Researcher: A leucine on one helix of our target, a DNA-binding helix-turn-helix protein, sits amid several side chains of the starting nanobody. Both chains are numbered sequentially, without antibody numbering.

Target: MNNRIEEYGKPLGLSQHRLGKKIGISRVSINKIETGKTVPSLKIANDIANVLSVYIYQIFDLDGTGSYECQNCQCSR

Starting nanobody: QVQLQESGGGLVQPGGSLRLSCAASGRTDNIVNMSWFRQAPGKEREFVAVALIRNGNKFYADSVQGRFTVSRDDAKNTVYLQMNSLKPEDTAVYYCAISKLGYRNRLKIYWGQGTQVTVSS

Predicted complex (target, then binder):
């Protein structure tokens, strides 16, 4: 699954290690998610979104279109 | 375009304190975080602190945790960095940065010009 974890984490000072610590998973697990080797559980994806302070659709390419836009929800800013 | 103006830098003795300010003006819509970075001579720019707008979370580099505090004035689009217990190792040019959402929620980072902080006896 394509994602923007690195893009959103970089200005926050979040390495894979630091992000993993904040959500309670290993750096290796973060790396597999970030590189698209695994699809995170709904809980892990939501925890990542909360740490990055953005919505899950802004981080994960949920519909495969590469738009990263809300399709079926009311978007707030 | 958005414009950033840092202030509050200067010369201070070890153990002293300074407060940096950064005001954002111009196109300030869709800001998602406001942050501080620093660059010492001969070193790469490094993360210091960030304030996230939506959820109010704050993150700090390990080297400043417990000594520095980031805060915001929402009404003025201004971020502050309170620096306490300053050490010679904190000597650097401090840069304000903001992250804005652009087309298709791409993140774009904007930088200020920097303010010098010198910690020396």
């Amino acid at each position: 699954m394509n994602n923007r974890i690195e893009e959103y984490g970089k200005p926050l000072g979040l390495s894979q290690h630091r992000l993993g610590k904040k959500i309670g998973i290993s750096r290796v697990s973060i790396n597999k998610i970030e590189t698209g080797k695994t699809v995170p559980s709904l809980k892990i994806a939501n925890d990542i979104a909360n740490v990055l302070s953005v919505y899950i659709y802004q981080i994960f390419d949920l519909d495969g279109t590469g738009s990263y836009e809300c399709q079926n929800c009311q978007c707030s800013r | 375009q958005v414009q950033l103006q840092e202030s509050g830098g200067g010369l201070v003795q070890p153990g002293g304190s300074l407060r940096l300010s950064c005001a954002a003006s111009g196109r300030t819509d869709n800001i998602v975080n406001m942050s501080w970075f620093r660059q010492a001579p001969g070193k790469e720019r490094e993360f210091v602190a960030v304030a996230l707008i939506r959820n109010g979370n704050k993150f700090y580099a390990d080297s400043v945790q417990g000594r520095f505090t980031v805060s915001r004035d929402d009404a003025k689009n201004t971020v502050y960095l309170q620096m306490n217990s300053l050490k010679p190792e904190d000597t650097a040019v401090y840069y304000c940065a903001i992250s804005k959402l652009g087309y298709r929620n791409r993140l774009k980072i904007y930088w200020g010009q920097g303010t010098q902080v010198t910690v020396s006896s």

Modeller: That is the target's Leu12. All structures and binding effects here are computed, not measured.

Researcher: Take nanobody leucine 52 to phenylalanine and arginine 106 to glutamine. The leucine, in CDR2, touches target Leu12 and Ser53; the arginine, in CDR3, forms a salt bridge with Glu7 and lies against the like-charged Arg4.

Modeller: The pair is predicted to diminish binding sharply. No reliable bound arrangement emerges, so contacts cannot tell us why.

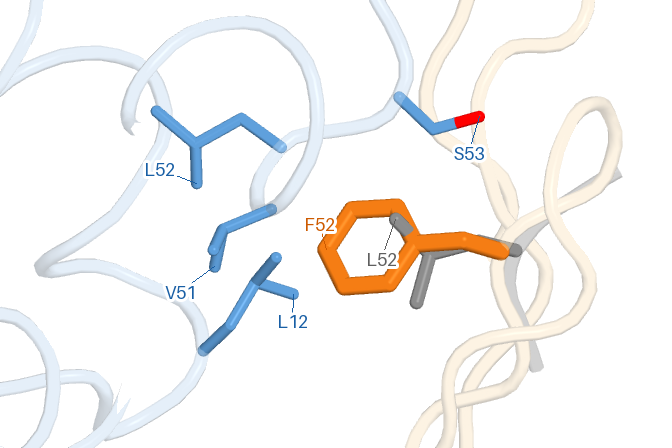
Leucine 52 to phenylalanine near target Leu12 and Ser53, with the old side chain gray, the new orange and target residues blue. In every panel, a dashed line is a polar contact in that particular model; a bond that most other predictions lack is treated as absent in the text.

Researcher: What about valine 32 to tyrosine? This CDR1 valine has no steady target contact.

Modeller: Tyrosine is predicted to boost binding, and this mutant becomes the running best. Its ring meets target Tyr8, Leu12 and Val54, and it hydrogen-bonds to the target's Leu52 backbone. It probably covers hydrophobic surface that valine leaves open.

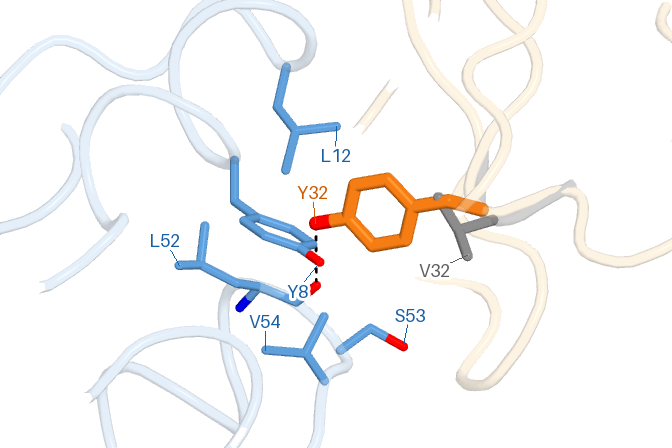
Valine 32 to tyrosine beside target Tyr8, Leu12 and Val54.

Researcher: And leucine 101 to isoleucine, where CDR3 rests on target Tyr8?

Modeller: Predicted binding is essentially unchanged, so leucine stays. Isoleucine only grazes Tyr8 and Gln58, suggesting that close packing here is dispensable.

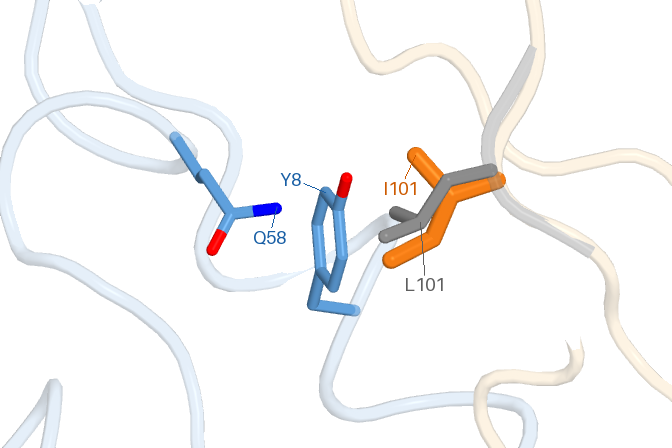
Leucine 101 to isoleucine near target Tyr8 and Gln58.

Researcher: In CDR2, consider asparagine 57 to glutamine and phenylalanine 59 to glutamate. The asparagine hydrogen-bonds to the target's Val51 backbone; the ring contacts Leu12, Leu14 and Lys22.

Modeller: Together they are predicted to diminish binding. Glutamate forms salt bridges with target Arg18 and Lys22, while glutamine hardly reaches Val51. The charge pairs may not repay the lost packing and hydrogen bonds.

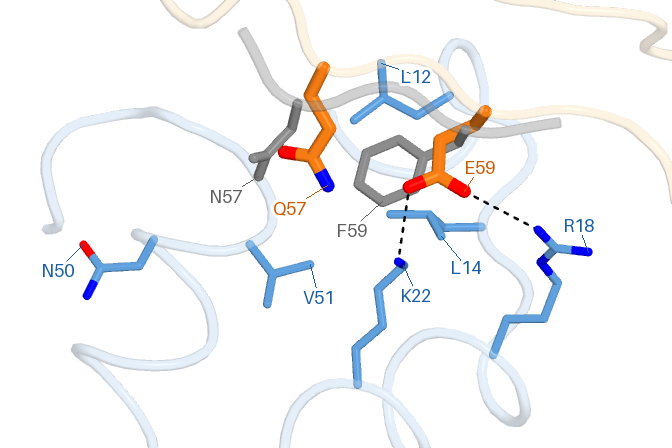
Asparagine 57 to glutamine and phenylalanine 59 to glutamate near target Arg18, Lys22 and Val51.

Researcher: Suppose leucine 52 to phenylalanine comes with arginine 54 to phenylalanine. The leucine touches target Leu12 and Ser53; the arginine bonds to Ser53's backbone and touches Val54.

Modeller: That mutant is predicted to diminish binding greatly. Phe52 contacts target Leu12, Leu52 and Ser53, and Phe54 meets Tyr55, but nanobody Tyr32, Asn33 and Phe59 all lose Leu12. The added bulk may displace them.

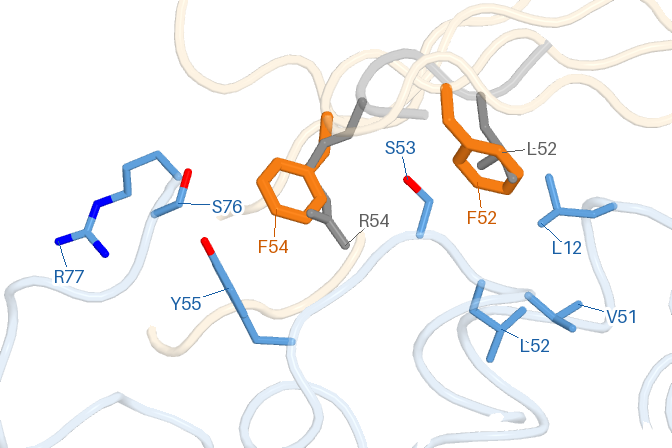
Leucine 52 and arginine 54, each to phenylalanine, near target Leu12, Ser53 and Tyr55.

Researcher: How about arginine 104 to asparagine? In CDR3, its backbone bonds to target Arg4 and it lies against Ser67 and Glu69.

Modeller: The replacement is predicted to diminish binding. Only the backbone bond survives; asparagine seems too short to reach that target loop.

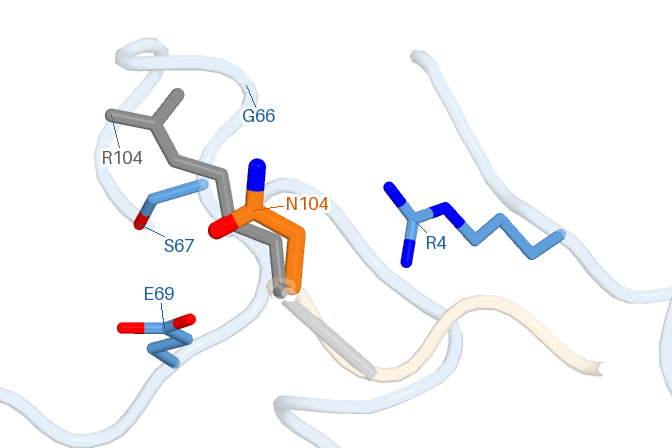
Arginine 104 to asparagine near target Arg4, Ser67 and Glu69.

Researcher: Take tyrosine 32 to lysine, at the ring touching target Tyr8, Leu12 and Val54 and bonding to the target's Leu52 backbone.

Modeller: Lysine is predicted to diminish binding steeply. It keeps Val54 and bonds to Ser53's backbone, but nanobody Asn55 loses several contacts. A charge probably suits this hydrophobic patch poorly.

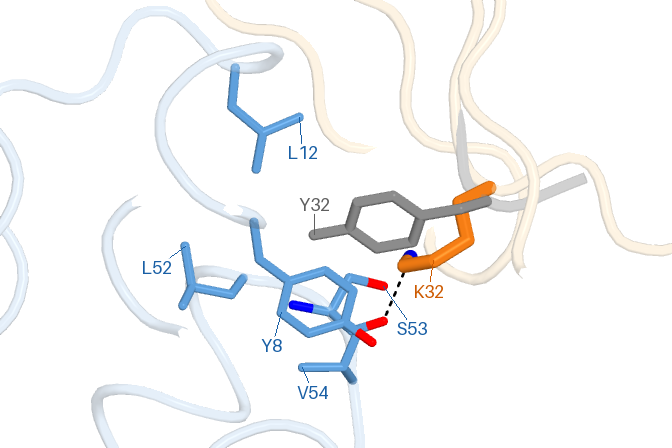
Tyrosine 32 to lysine beside target Tyr8, Leu12 and Ser53.

Researcher: What of asparagine 105 to leucine with arginine 106 to serine? The asparagine hydrogen-bonds to target Arg4, Tyr8, Gln58 and Tyr68; the arginine touches Arg4 and pairs with Glu7.

Modeller: These CDR3 replacements are predicted to diminish binding heavily. Leucine keeps the main-chain bonds but loses those to Gln58 and Tyr68, and serine gives up the salt bridge. Either polar loss could be responsible.

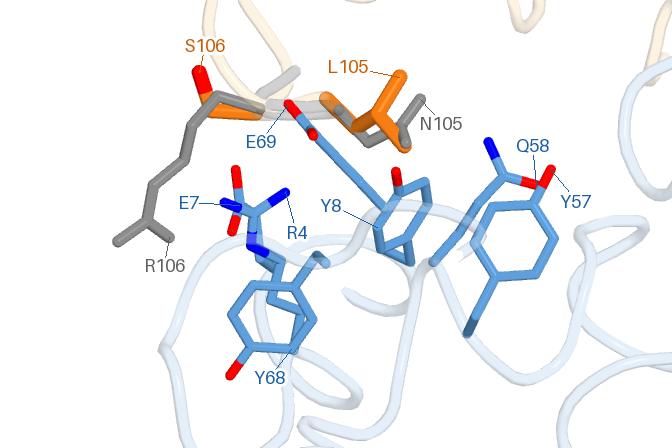
Asparagine 105 to leucine and arginine 106 to serine near target Arg4, Glu7 and Gln58.

Researcher: Consider tyrosine 32 to phenylalanine and leucine 101 to glutamine. Both touch target Tyr8, and the tyrosine also reaches Leu12, Val54 and the target's Leu52 backbone.

Modeller: The combination is predicted to diminish binding. Phenylalanine preserves the packing but, lacking a hydroxyl, drops the backbone bond; glutamine hydrogen-bonds to Tyr8. Nanobody Asn55 also loses two bonds, so the hydroxyl is only one possible cause.

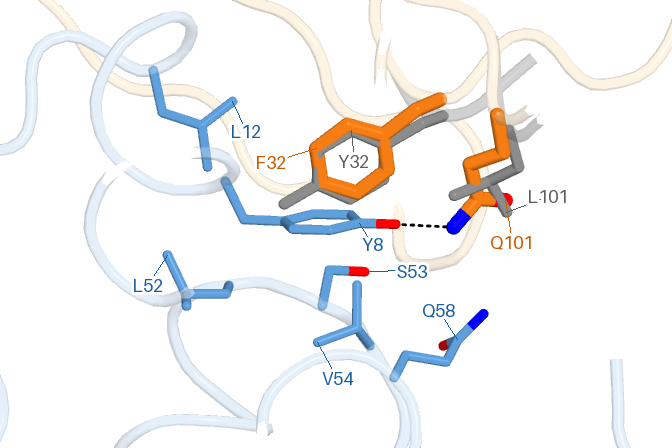
Tyrosine 32 to phenylalanine and leucine 101 to glutamine around target Tyr8.

Researcher: And asparagine 55 to tyrosine with phenylalanine 59 to serine? That CDR2 asparagine hydrogen-bonds to target Asn50 and Ser53; the phenylalanine covers Leu12, Leu14 and Lys22.

Modeller: This too is predicted to diminish binding. Tyrosine rests on Ser53 without those bonds, and serine merely brushes Leu12 and Arg18. Both losses plausibly contribute.

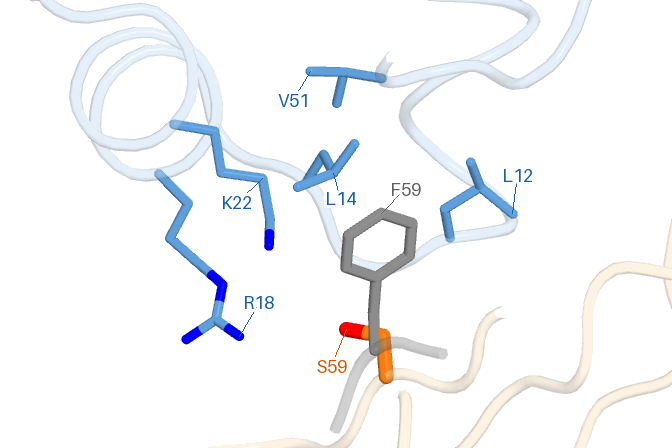
Phenylalanine 59 to serine near target Leu12, Leu14 and Lys22.

Researcher: What about leucine 52 to alanine and leucine 101 to threonine? The first touches target Leu12 and Ser53, the second Tyr8.

Modeller: Jointly they are predicted to boost binding, giving a new running best that also carries Tyr32. Alanine makes little contact and threonine still meets Tyr8. Nanobody Tyr32 and Asn57 gain bonds to the backbones of target Tyr8 and Asn50, respectively, and Phe59 reaches Val51. Smaller side chains may let their neighbours settle closer, though neither replacement earns the credit alone.

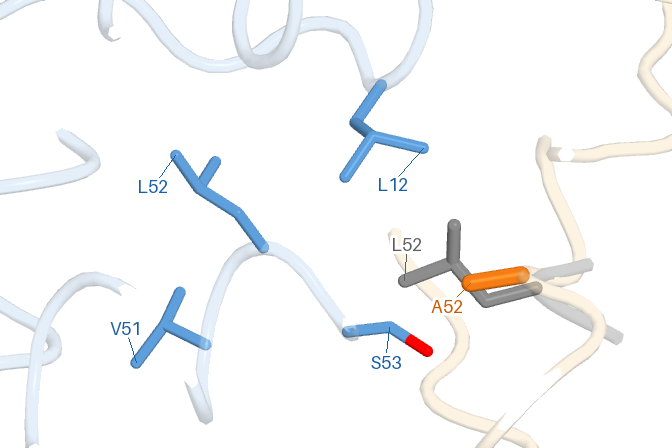
Leucine 52 to alanine near target Leu12 and Ser53.

Researcher: Take phenylalanine 59 to tryptophan, where the ring now contacts target Leu12, Leu14, Lys22 and Val51.

Modeller: Tryptophan is predicted to diminish binding markedly. It touches the same residues, but nanobody Tyr32 loses Leu12 and its bond to Tyr8. The larger ring may wedge the partners apart.

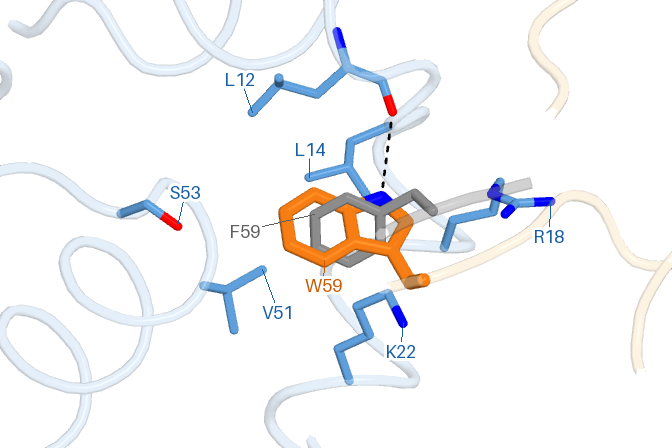
Phenylalanine 59 to tryptophan near target Leu12, Leu14 and Val51.

Researcher: How about arginine 54 to asparagine with threonine 101 to valine? The arginine bonds to the backbone of target Ser53 and Val54 and lies along Val54 and Tyr55; threonine touches Tyr8.

Modeller: They are predicted to diminish binding severely. Asparagine retains only the Ser53 bond, and valine scarcely meets Tyr8. Lost reach at 54 is a plausible but unisolated cause.

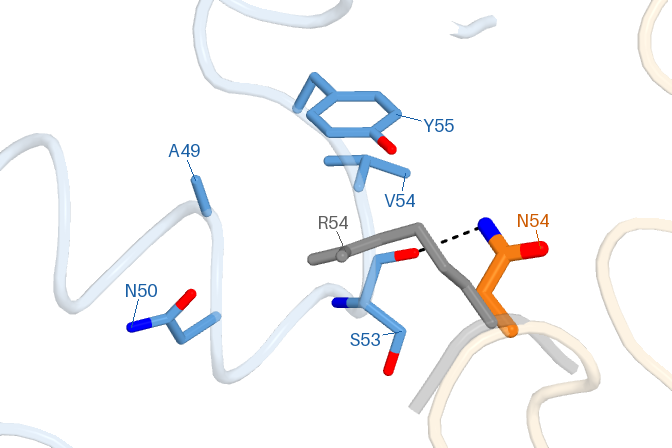
Arginine 54 to asparagine near target Ser53, Val54 and Tyr55.

Researcher: And tyrosine 32 to valine? The tyrosine now bonds to the backbones of target Tyr8 and Leu52 while touching Tyr8, Leu12 and Val54.

Modeller: Predicted binding holds about level, and tyrosine stays. Valine touches only Val54, but new contacts from nanobody Arg54, Asn105 and Ile109 may compensate. Tyrosine's advantage apparently depends on the surrounding residues.

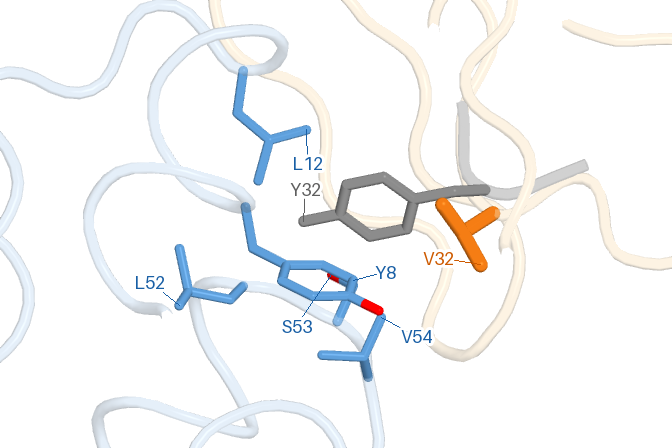
Tyrosine 32 to valine beside target Tyr8, Leu12 and Val54.

Researcher: Consider valine 50 to leucine and serine 99 to leucine. The CDR2 valine contacts target Leu12; the CDR3 serine just skims Pro11.

Modeller: The mutant is predicted to diminish binding drastically. No dependable complex emerges, so crowding around Pro11 and Leu12 is only a guess.

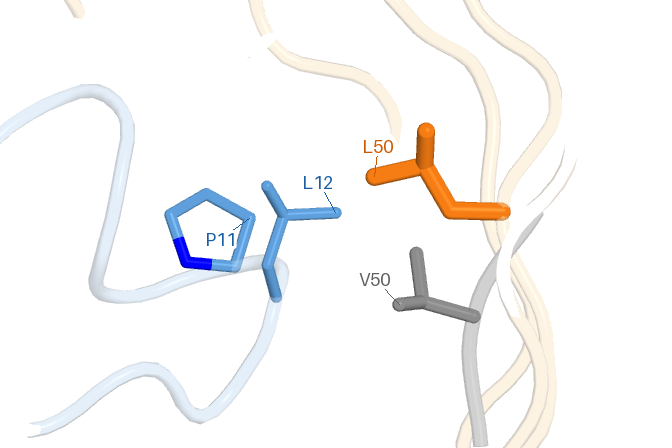
Valine 50 to leucine near target Pro11 and Leu12.

Researcher: What of arginine 54 to lysine with asparagine 105 to aspartate? The arginine hydrogen-bonds to target Ser53 and Val54 and touches Tyr55; the asparagine bonds to Arg4, Tyr8 and Tyr68.

Modeller: Despite their similar shapes, these replacements are predicted to diminish binding. Lysine lies along Ser53 to Tyr55 without the backbone bonds, and aspartate keeps only the Arg4 bond. Both offer fewer hydrogen-bond donors, which may matter.

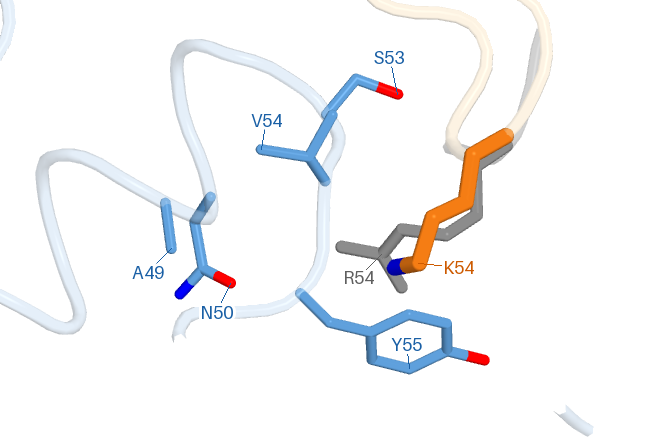
Arginine 54 to lysine near target Ser53, Val54 and Tyr55.

Researcher: Which design comes out best overall?

Modeller: The one with valine 32 to tyrosine, leucine 52 to alanine and leucine 101 to threonine. Together they are predicted to boost binding greatly over the start, with a confidently modelled interface.

Final nanobody: QVQLQESGGGLVQPGGSLRLSCAASGRTDNIYNMSWFRQAPGKEREFVAVAAIRNGNKFYADSVQGRFTVSRDDAKNTVYLQMNSLKPEDTAVYYCAISKTGYRNRLKIYWGQGTQVTVSS

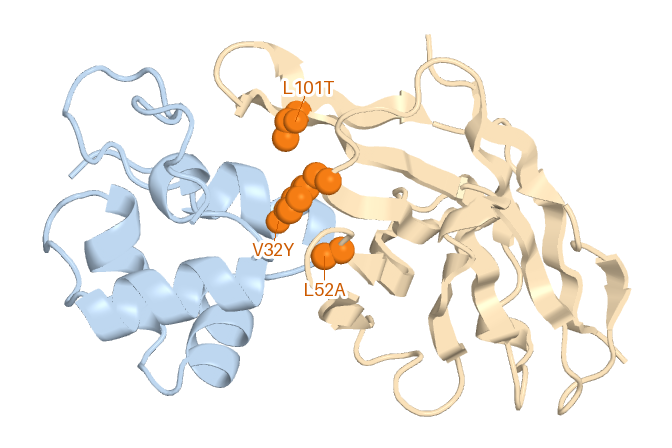
The final complex, target pale blue and nanobody pale orange, with side chains that differ from the start as orange spheres.

Researcher: So what does this target want?

Modeller: The predictions favor a snug enclosure of target Leu12 by nanobody Tyr32, Asn33, Phe47, Val50 and Phe59, with small side chains at 52 and 101, supported only as a pair. Position 59 suits phenylalanine, and 32 tyrosine, though valine matches it in the final setting.

Around that core they favor hydrogen-bonding side chains: nanobody Arg54, Asn55 and Asn57 along the target's backbone from Asn50 to Val54, and Asn105 toward Tyr68. Long arginines suit 104, against target Ser67, and 106, paired with Glu7. Much of this rests on double replacements. Avoid lysine at 32, tryptophan at 59, shortening Arg104, and probably extra bulk at 50, 52 or 99.